Target, a DUF3203 family protein from Gammaproteobacteria: MARKHFEHYEAISSAVPADDAFEAVIAVKRRDSDENAHVIKVANGRRYDLASEADVAAEAALTKVREVSDDGELIWEENAV

Starting binder, an antibody Fv, numbered sequentially along each chain: VH: QVQLVQSGAEVKKPGSSVKVSCKASGGSISRYLISWVRQAPGQGLEWMGWIILIQGWKNYAQKFQGRVIITADESSNTAYMELNSLKSEDTAVYYCAKNDLRKRNELTFTWDSKVDIWGQGTMVTVSS VL: DIVLTQTPLSLPVSLGDQASISCRSSQSFLDFSWATLLHWYLQKPGQSPKLLIYKVSKRASGVPDRFSGSGSGTDFTLKISRVEAEDLGVYFCSQIIIFSPATFGAGTKLELK

Co-folded model of the target and the binder:
Amino acid sequence: MARKHFEHYEAISSAVPADDAFEAVIAVKRRDSDENAHVIKVANGRRYDLASEADVAAEAALTKVREVSDDGELIWEENAV
Amino acid sequence: QVQLVQSGAEVKKPGSSVKVSCKASGGSISRYLISWVRQAPGQGLEWMGWIILIQGWKNYAQKFQGRVIITADESSNTAYMELNSLKSEDTAVYYCAKNDLRKRNELTFTWDSKVDIWGQGTMVTVSS
Amino acid sequence: DIVLTQTPLSLPVSLGDQASISCRSSQSFLDFSWATLLHWYLQKPGQSPKLLIYKVSKRASGVPDRFSGSGSGTDFTLKISRVEAEDLGVYFCSQIIIFSPATFGAGTKLELK
């Protein structure tokens, strides 16, 4: 699990158990607010055999996030496809 | 208004299994995170695991890994918790409870962290 | 894992007293907004827990204004300005982050002297 601060949001990366596998996600929550968090599947929803693989993928995805929009959507670095 | 209605009390022998049901009414179970929490007599609350049906996501507490199976069935609007290899220490009231989820698109959803609705509880007694 | 430590474990009161219950988290959320995911529950004998306060300070529907919650970082407090008989029972704090195990404090029993 990695953490990253943005101007209006705070983000965490995680692996989540999904059936017999794991998925990579990022959750974002507006700083200093009681608004609900947004949970975003990353790595195109790919499933991994190991939790550590999904966790590494989620952390890598988080490093490629430039900013979080006012609506809680991820804004990616320009050369991240 | 949303309600969670659980199956009735059970008396089990050590080594057997129990499967507790939790039927939602007034809402769709696919819109919830369903948690299972137990409470031994005179003790506090102990989280066992959760399921998010629409995402296929599950998580189990380490203590119950390998003994607990949490499932849900959208067609019956019911979640289930099965606990295997029962011991006398498993005597407790078992609760289901929910958080709301709201799908935004194929890859994103909003998660409400508060657990606002609990089932009435299911007493499971494990005795020889 | 997050550990929630409640104090006191037992709080004897007279009706009409003020009461104060503490919940301390093993992890600081001062650098993260996730500390606002702290909730309080009341469980009366023979009943399931009921949501009392959510997101640190918000009262659930139907909860009287004599209940208030406060706190930040690792230190959170539930206060009852004037205890009534219907307030007796066990109070639990809870902190839930969707990716981590849900955690509950051990509970504080509010009981008559």

The target site spans a strand face bearing Ile12, Val16, Val25 and Val39, the strand from His38 to Lys41, and a polar loop from Arg31 to Ala37. All structures and binding effects here are computed, not measured. Each candidate is compared with the baseline, the best design so far.

What would you expect from heavy-chain p.Asp112Thr + light-chain p.Phe32Trp? Asp112 rests against target Asn36, while Phe32 has no steady partner.

Prediction: Much weaker binding. No reliable pose emerges, so lost charge and added bulk both remain suspects.

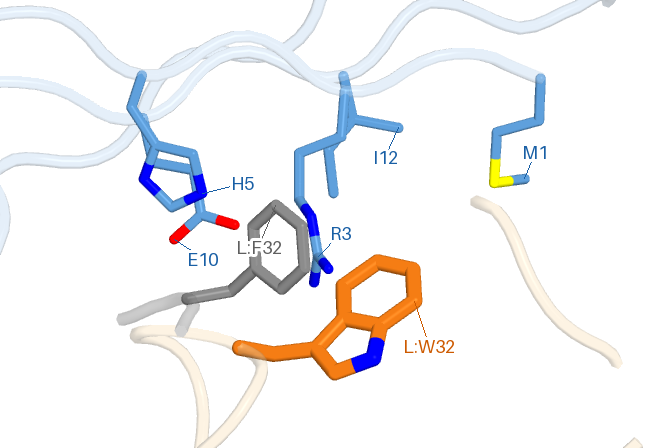
Light-chain p.Phe32Trp near target Arg3, His5 and Ile12, with old side chains gray, new ones orange and target residues blue. Throughout, dashed lines are the polar contacts of just the one model drawn; the text goes by what most predictions agree on, which may be fewer bonds.

Would heavy-chain p.Leu107Tyr + p.Thr108Leu give a firmer hold? Leu107 packs against target Lys41 and pairs with its backbone; Thr108 meets target Ile40.

Prediction: No, a looser one. The pose is uncertain, but larger side chains may disturb this strand pairing.

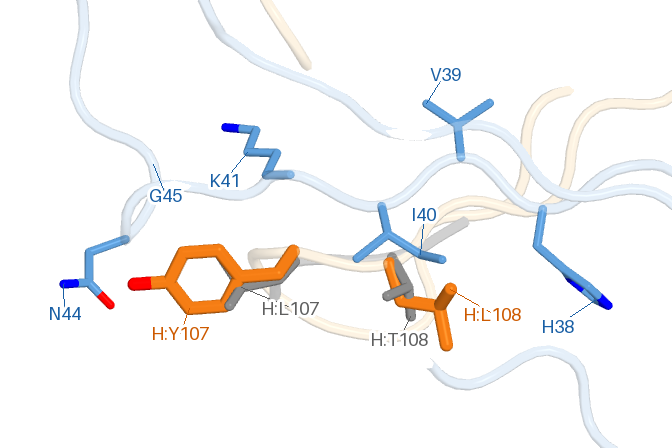
Heavy-chain p.Leu107Tyr + p.Thr108Leu beside target Ile40 and Lys41.

Would you keep heavy-chain p.Asp112Thr + light-chain p.Ile98Met? The original residues touch target Asn36 and Val39, respectively.

Prediction: Drop it; binding suffers greatly, with no dependable pose. Thr112 recurs in a losing pair, which suggests, without proving, that aspartate matters here.

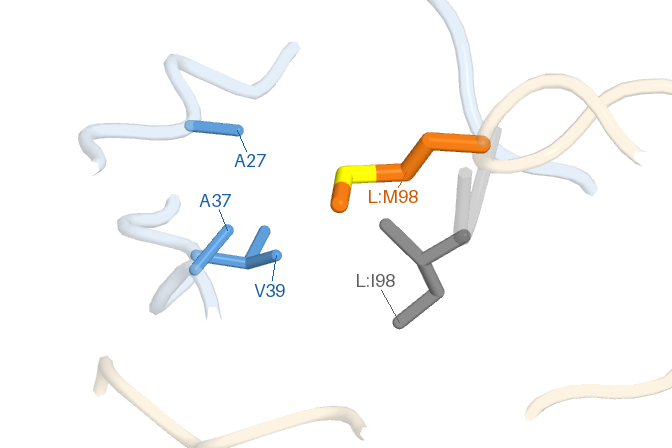
Light-chain p.Ile98Met near target Ala27, Ala37 and Val39.

What should follow from light-chain p.Phe32Ser + p.Trp34Glu? Phe32 lacks a steady contact, whereas Trp34 covers target Glu10, Ile12, Ala27, Lys29 and Ala37.

Prediction: Much weaker binding. The model cannot place the binder confidently. Glutamate probably leaves nonpolar surface uncovered and may repel Glu10.

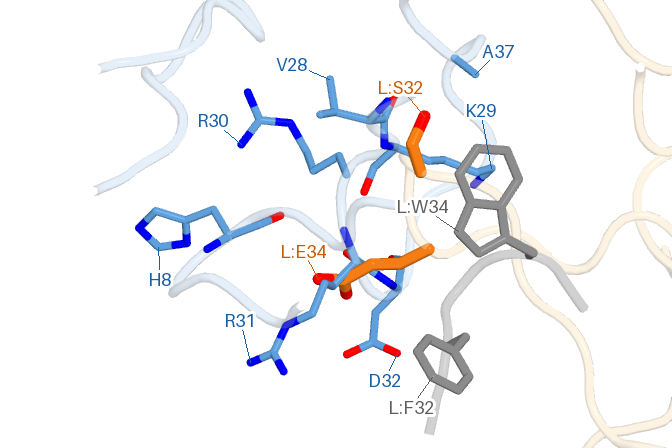
Light-chain p.Phe32Ser + p.Trp34Glu, overlaid on the baseline pose near target Lys29 and Ala37.

Would heavy-chain p.Trp50Phe + p.Arg104Lys and light-chain p.Lys58Arg + p.Ile98Ser tighten the grip? Trp50 grazes target Val16, and Arg104 engages target His38, Asp71 and Glu73. Lys58 forms a salt bridge with target Asp34, and Ile98 touches target Val39.

Prediction: No, it loosens. Arg58 preserves the salt bridge, but Lys104 retains only the hydrogen bond to the Asp71 backbone, and Phe50 and Ser98 have no steady partners. Arginine's broad, flat tip probably suits His38 better than lysine's amine.

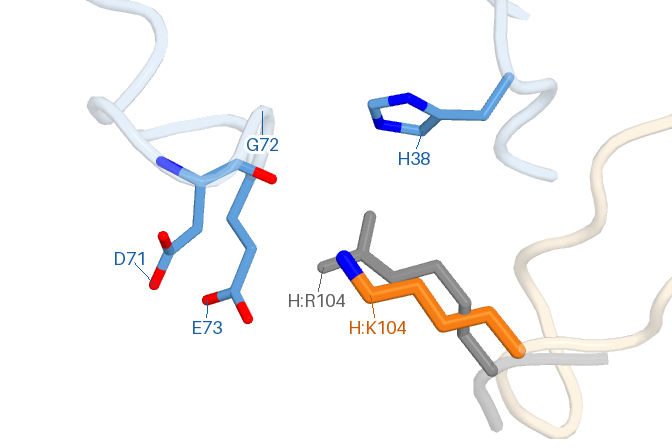
Heavy-chain p.Arg104Lys near target His38, Asp71 and Glu73.

Keep or drop heavy-chain p.Phe109Gln with light-chain p.Asp31Ser + p.Ser33Thr + p.Ile97Met? Phe109 packs on target Val39 and pairs with its backbone. Ser33 contacts target Arg31 and Asp32. Asp31 brushes target His5 and Glu10, and Ile97 brushes target Ile12.

Prediction: Drop it; binding falls sharply, and the pose is unresolved. Losing the ring against Val39 is one plausible cause.

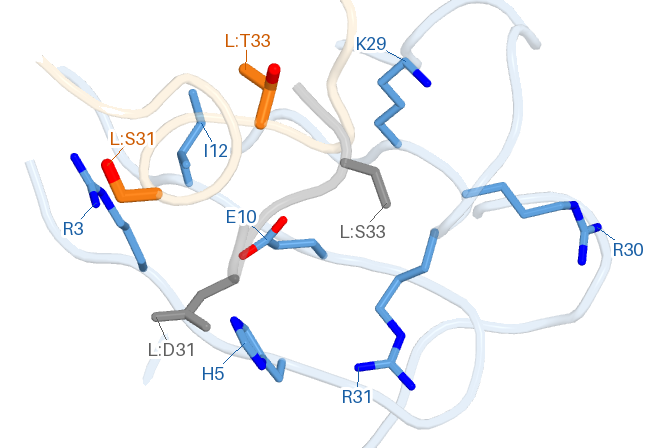
Light-chain p.Asp31Ser + p.Ser33Thr, overlaid on the baseline pose near target Glu10 and Arg31.

What would you expect from heavy-chain p.Lys58Trp + light-chain p.Phe99Gln? Lys58 makes a backbone hydrogen bond with target Pro17; Phe99 lies across target Ser14, Val16, Val25 and Val39.

Prediction: Much weaker binding, without a trustworthy pose. Polar glutamine likely makes a poor cover for these valines.

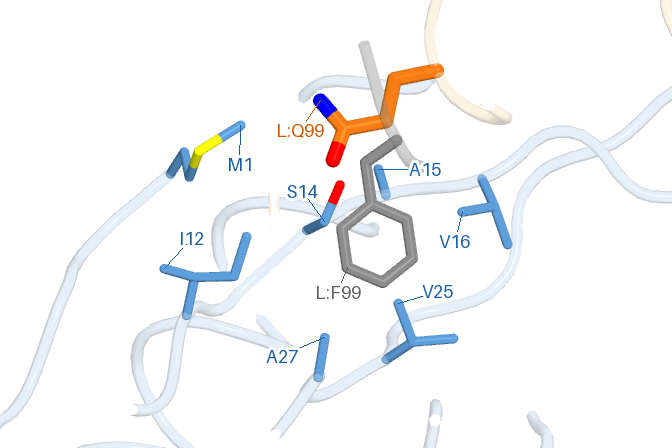
Light-chain p.Phe99Gln near target Ser14, Val16 and Val25.

Would heavy-chain p.Phe109Tyr + light-chain p.Ser33Arg hold more firmly? Phe109 sits on target Val39, while Ser33 touches target Arg31 and hydrogen-bonds to the Asp32 backbone.

Prediction: No, less firmly, and the placement is doubtful. Arginine may be repelled by target Lys29 and Arg31, or tyrosine's hydroxyl may fit poorly.

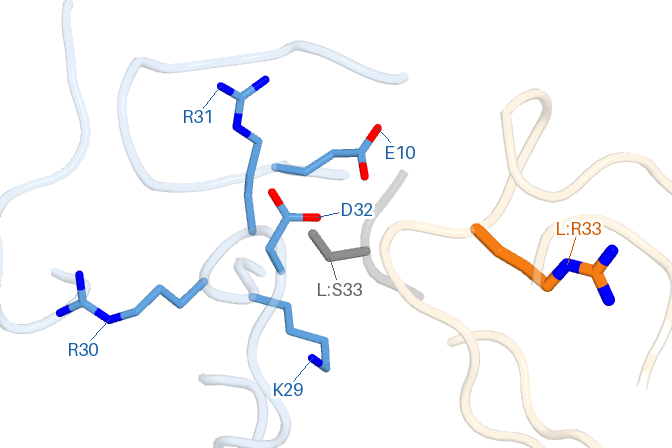
Light-chain p.Ser33Arg, overlaid on the baseline pose near target Lys29, Arg31 and Asp32.

Would you keep heavy-chain p.Phe109Ser with light-chain p.Asp31Val + p.Phe32Leu + p.Phe99Tyr? Phe109 and Phe99 both meet target Val39, Asp31 skims target His5 and Glu10, and Phe32 has no regular partner.

Prediction: Drop it; binding suffers badly. No settled pose is available, but both residues at Val39 become more polar, which may spoil the packing.

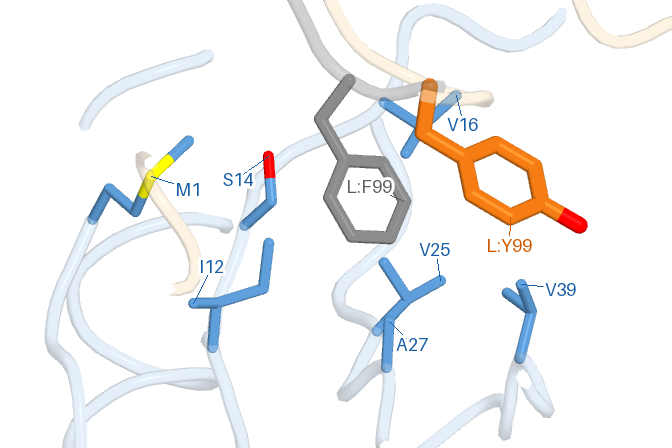
Light-chain p.Phe99Tyr, overlaid on the baseline pose near target Val16, Val25 and Val39.

What should heavy-chain p.Trp57Leu + light-chain p.Ser33Phe do? Trp57 spans target Val16, Ala18, Val25, Val39 and Lys41 and hydrogen-bonds to Glu23. Ser33 contacts target Arg31 and Asp32.

Prediction: Weaker binding. Leu57 reaches only Val16 and Ala18, apparently lacking the breadth and hydrogen-bond donor this spot favors. Phe33 settles on target Ile12, Ala27, Lys29 and Ala37, but light-chain Trp34 loses Ala27 and Lys29, so the new ring seems largely to displace a neighbor.

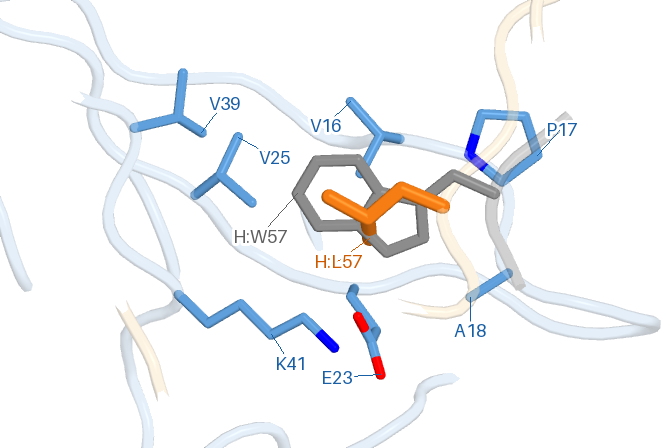
Heavy-chain p.Trp57Leu near target Val16, Ala18 and Glu23.

Would heavy-chain p.Trp57Leu + p.Lys58Ile with light-chain p.Ser33Phe + p.Lys58Asn bind more firmly? Beyond the previous pair, this changes the heavy-chain lysine at target Pro17 and the light-chain lysine at target Asp34.

Prediction: No, far less firmly, with no credible pose. Removing the Asp34 salt bridge may compound the earlier losses.

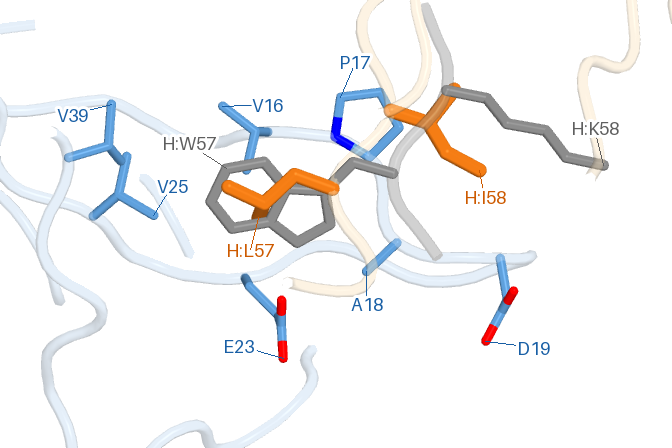
Heavy-chain p.Trp57Leu + p.Lys58Ile near target Val16, Pro17 and Glu23.

Keep or drop heavy-chain p.Lys58Ile + p.Leu107Asn + p.Trp111Phe with light-chain p.Thr36Asn? The heavy-chain residues pair with the backbones of target Pro17, Lys41 and Ala37, respectively. Thr36 hydrogen-bonds to target Lys29.

Prediction: Keep it; binding improves, and all four substitutions enter the baseline. Asn107 and Phe111 preserve their backbone bonds, which need no particular side chain, and Asn107 still packs on Lys41. Ile58 only grazes Pro17, and Asn36 has no steady partner, so the contacts do not explain the gain.

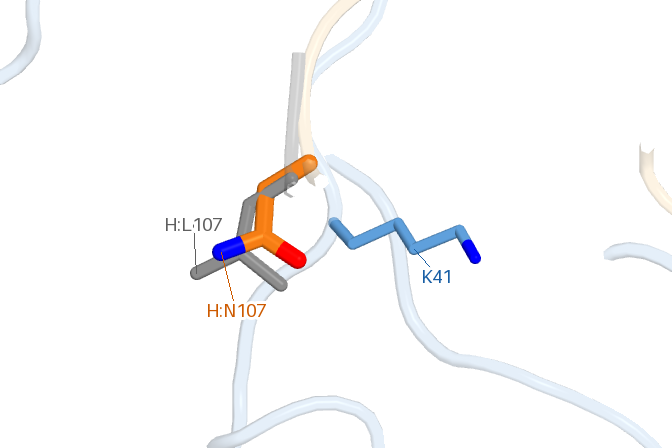
Heavy-chain p.Leu107Asn beside target Lys41.

What would you expect from heavy-chain p.Trp57Tyr + p.Ile58Trp? In this baseline Trp57 packs on target Val16, Ala18, Val25, Val39 and Lys41, while Ile58 skims target Pro17.

Prediction: Stronger binding, so both substitutions carry forward. Tyr57 packs on Val16, Ala18 and Glu23 and hydrogen-bonds to Glu23. Trp58 lies against Pro17, replacing heavy-chain Asn59 there, and bonds to the backbones of Pro17 and Asp19. A hydroxyl suits a carboxylate and aromatic rings pack well on proline, so either may contribute. Trp58's earlier loss now seems more attributable to the accompanying light-chain Gln99.

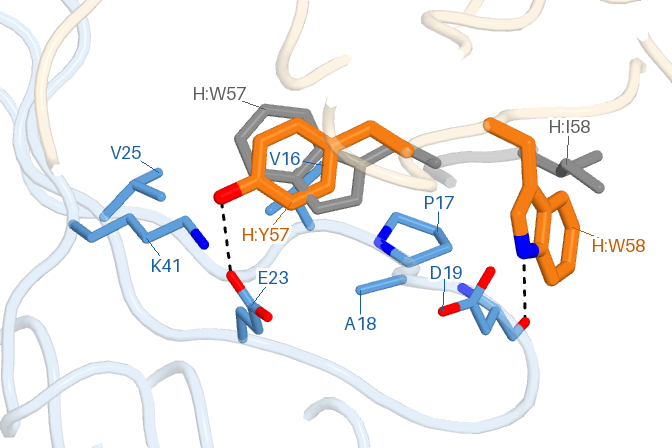
Heavy-chain p.Trp57Tyr + p.Ile58Trp near target Pro17, Asp19 and Glu23.

Would heavy-chain p.Trp50Ser + p.Tyr57Leu strengthen the hold? Trp50 brushes target Val16; Tyr57 engages target Val16, Ala18 and Glu23.

Prediction: No, it weakens greatly. Ser50 has no steady contact, Leu57 only skims the surface, and heavy-chain Trp58 loses its bond to target Asp19. New light-chain Phe29 contacts with target Met1 and Arg3 do not compensate. Removing both rings probably leaves this loop poorly supported.

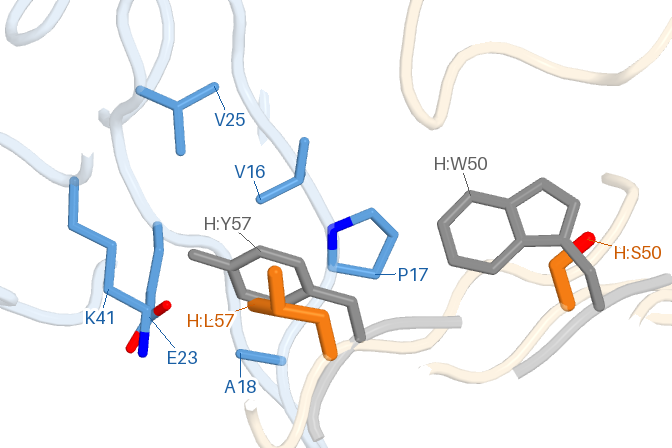
Heavy-chain p.Trp50Ser + p.Tyr57Leu near target Val16, Ala18 and Glu23.

Would you keep heavy-chain p.Thr108Ile + p.Phe109Leu + p.Asp112His with light-chain p.Ile98Leu? In order, the originals touch target Ile40, Val39, Asn36 and Val39.

Prediction: Drop it; binding declines. Most contacts persist and some appear nearby, but Leu109 keeps only its backbone bond to Val39. The lost ring packing may matter, consistent with the other replacements of Phe109.

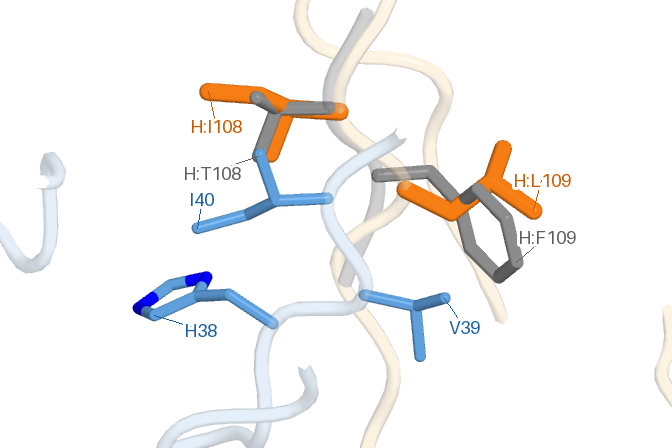
Heavy-chain p.Thr108Ile + p.Phe109Leu beside target His38, Val39 and Ile40.

What should follow from heavy-chain p.Arg104Tyr + light-chain p.Phe99Asn? Arg104 engages target His38 and the Asp71 backbone, while Phe99 now covers target Ser14, Val25 and Ala27.

Prediction: Much weaker binding, with the pose in doubt. Losing both arginine's hydrogen bonds and phenylalanine's nonpolar cover could explain it.

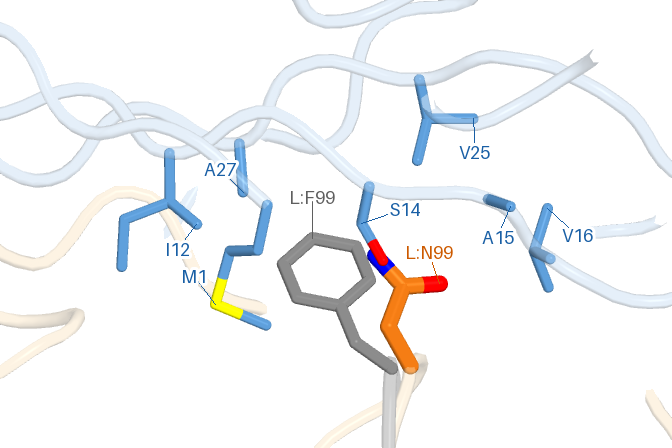
Light-chain p.Phe99Asn, overlaid on the baseline pose near target Ser14, Val25 and Ala27.

Would heavy-chain p.Arg102Glu + p.Phe111Pro hold more firmly? Arg102 has no steady target contact, and Phe111 pairs with the backbone of target Ala37.

Prediction: Yes, more firmly, and both join the baseline. Glu102 stays unengaged, and Pro111 loses the backbone bond, only brushing target Asn36, Ala37 and Val39. However, heavy-chain Thr110 gains a hydrogen bond to target His38, and Ser113 bonds to target Asn36. Proline may brace the loop in a useful shape, though the charge reversal could also help.

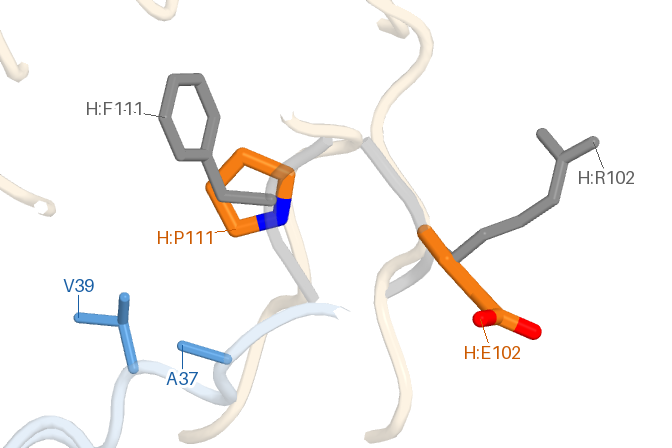
Heavy-chain p.Arg102Glu + p.Phe111Pro, shown with target Ala37 and Val39.

Keep or drop heavy-chain p.Tyr57Leu + p.Trp58Ile? Tyr57 engages target Val16, Ala18 and Glu23; Trp58 engages target Pro17 and Asp19.

Prediction: Drop it; binding falls steeply, and no convincing pose remains. Ile58 has appeared in an improved design, whereas every Leu57 candidate loses, so position 57 is the likelier problem.

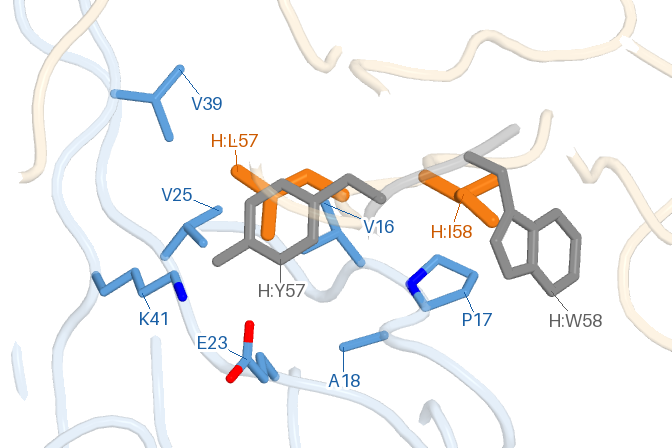
Heavy-chain p.Tyr57Leu + p.Trp58Ile near target Val16, Pro17 and Glu23.

The best design overall carries heavy-chain p.Trp57Tyr + p.Lys58Trp + p.Arg102Glu + p.Leu107Asn + p.Trp111Pro and light-chain p.Thr36Asn. It is predicted to bind far better than the start, with a confidently modelled interface.

Final sequence: VH: QVQLVQSGAEVKKPGSSVKVSCKASGGSISRYLISWVRQAPGQGLEWMGWIILIQGYWNYAQKFQGRVIITADESSNTAYMELNSLKSEDTAVYYCAKNDLEKRNENTFTPDSKVDIWGQGTMVTVSS VL: DIVLTQTPLSLPVSLGDQASISCRSSQSFLDFSWANLLHWYLQKPGQSPKLLIYKVSKRASGVPDRFSGSGSGTDFTLKISRVEAEDLGVYFCSQIIIFSPATFGAGTKLELK

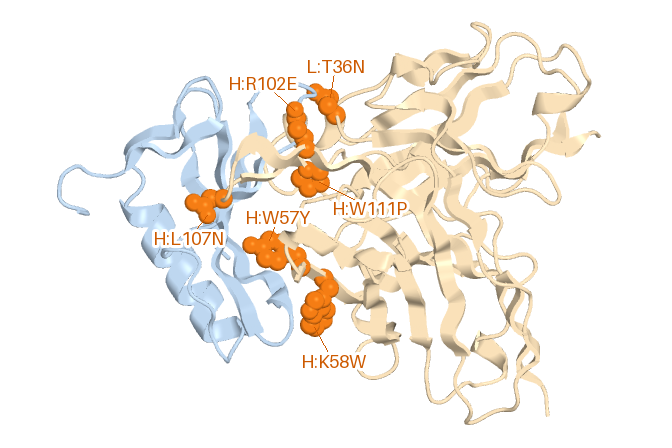
The final complex, with the target pale blue, the binder pale orange and side chains that differ from the start as orange spheres.

Because substitutions always come in groups, the lessons for single positions are inferences. The predictions favor aromatic cover for the target's nonpolar face: heavy-chain Phe109 on Val39, light-chain Phe99 over Val25 and Val39, and light-chain Trp34 over Ile12 and Ala37. They also favor a hydrogen-bonding ring at heavy-chain 57 for target Glu23, with tryptophan at 58 against target Pro17.

Around that core, they favor heavy-chain 107 and 109 pairing with the backbones of target Lys41 and Val39, heavy-chain Arg104 at target His38, and small hydroxyl side chains at heavy-chain 110 and 113 for target His38 and Asn36. Light-chain Lys55 and Lys58 supply positive charge at target Asp34. The predictions disfavor leucine at heavy-chain 57, polar replacements for the core rings, bulk at light-chain 33, and replacing heavy-chain Arg104, Asp112 or light-chain Ile98.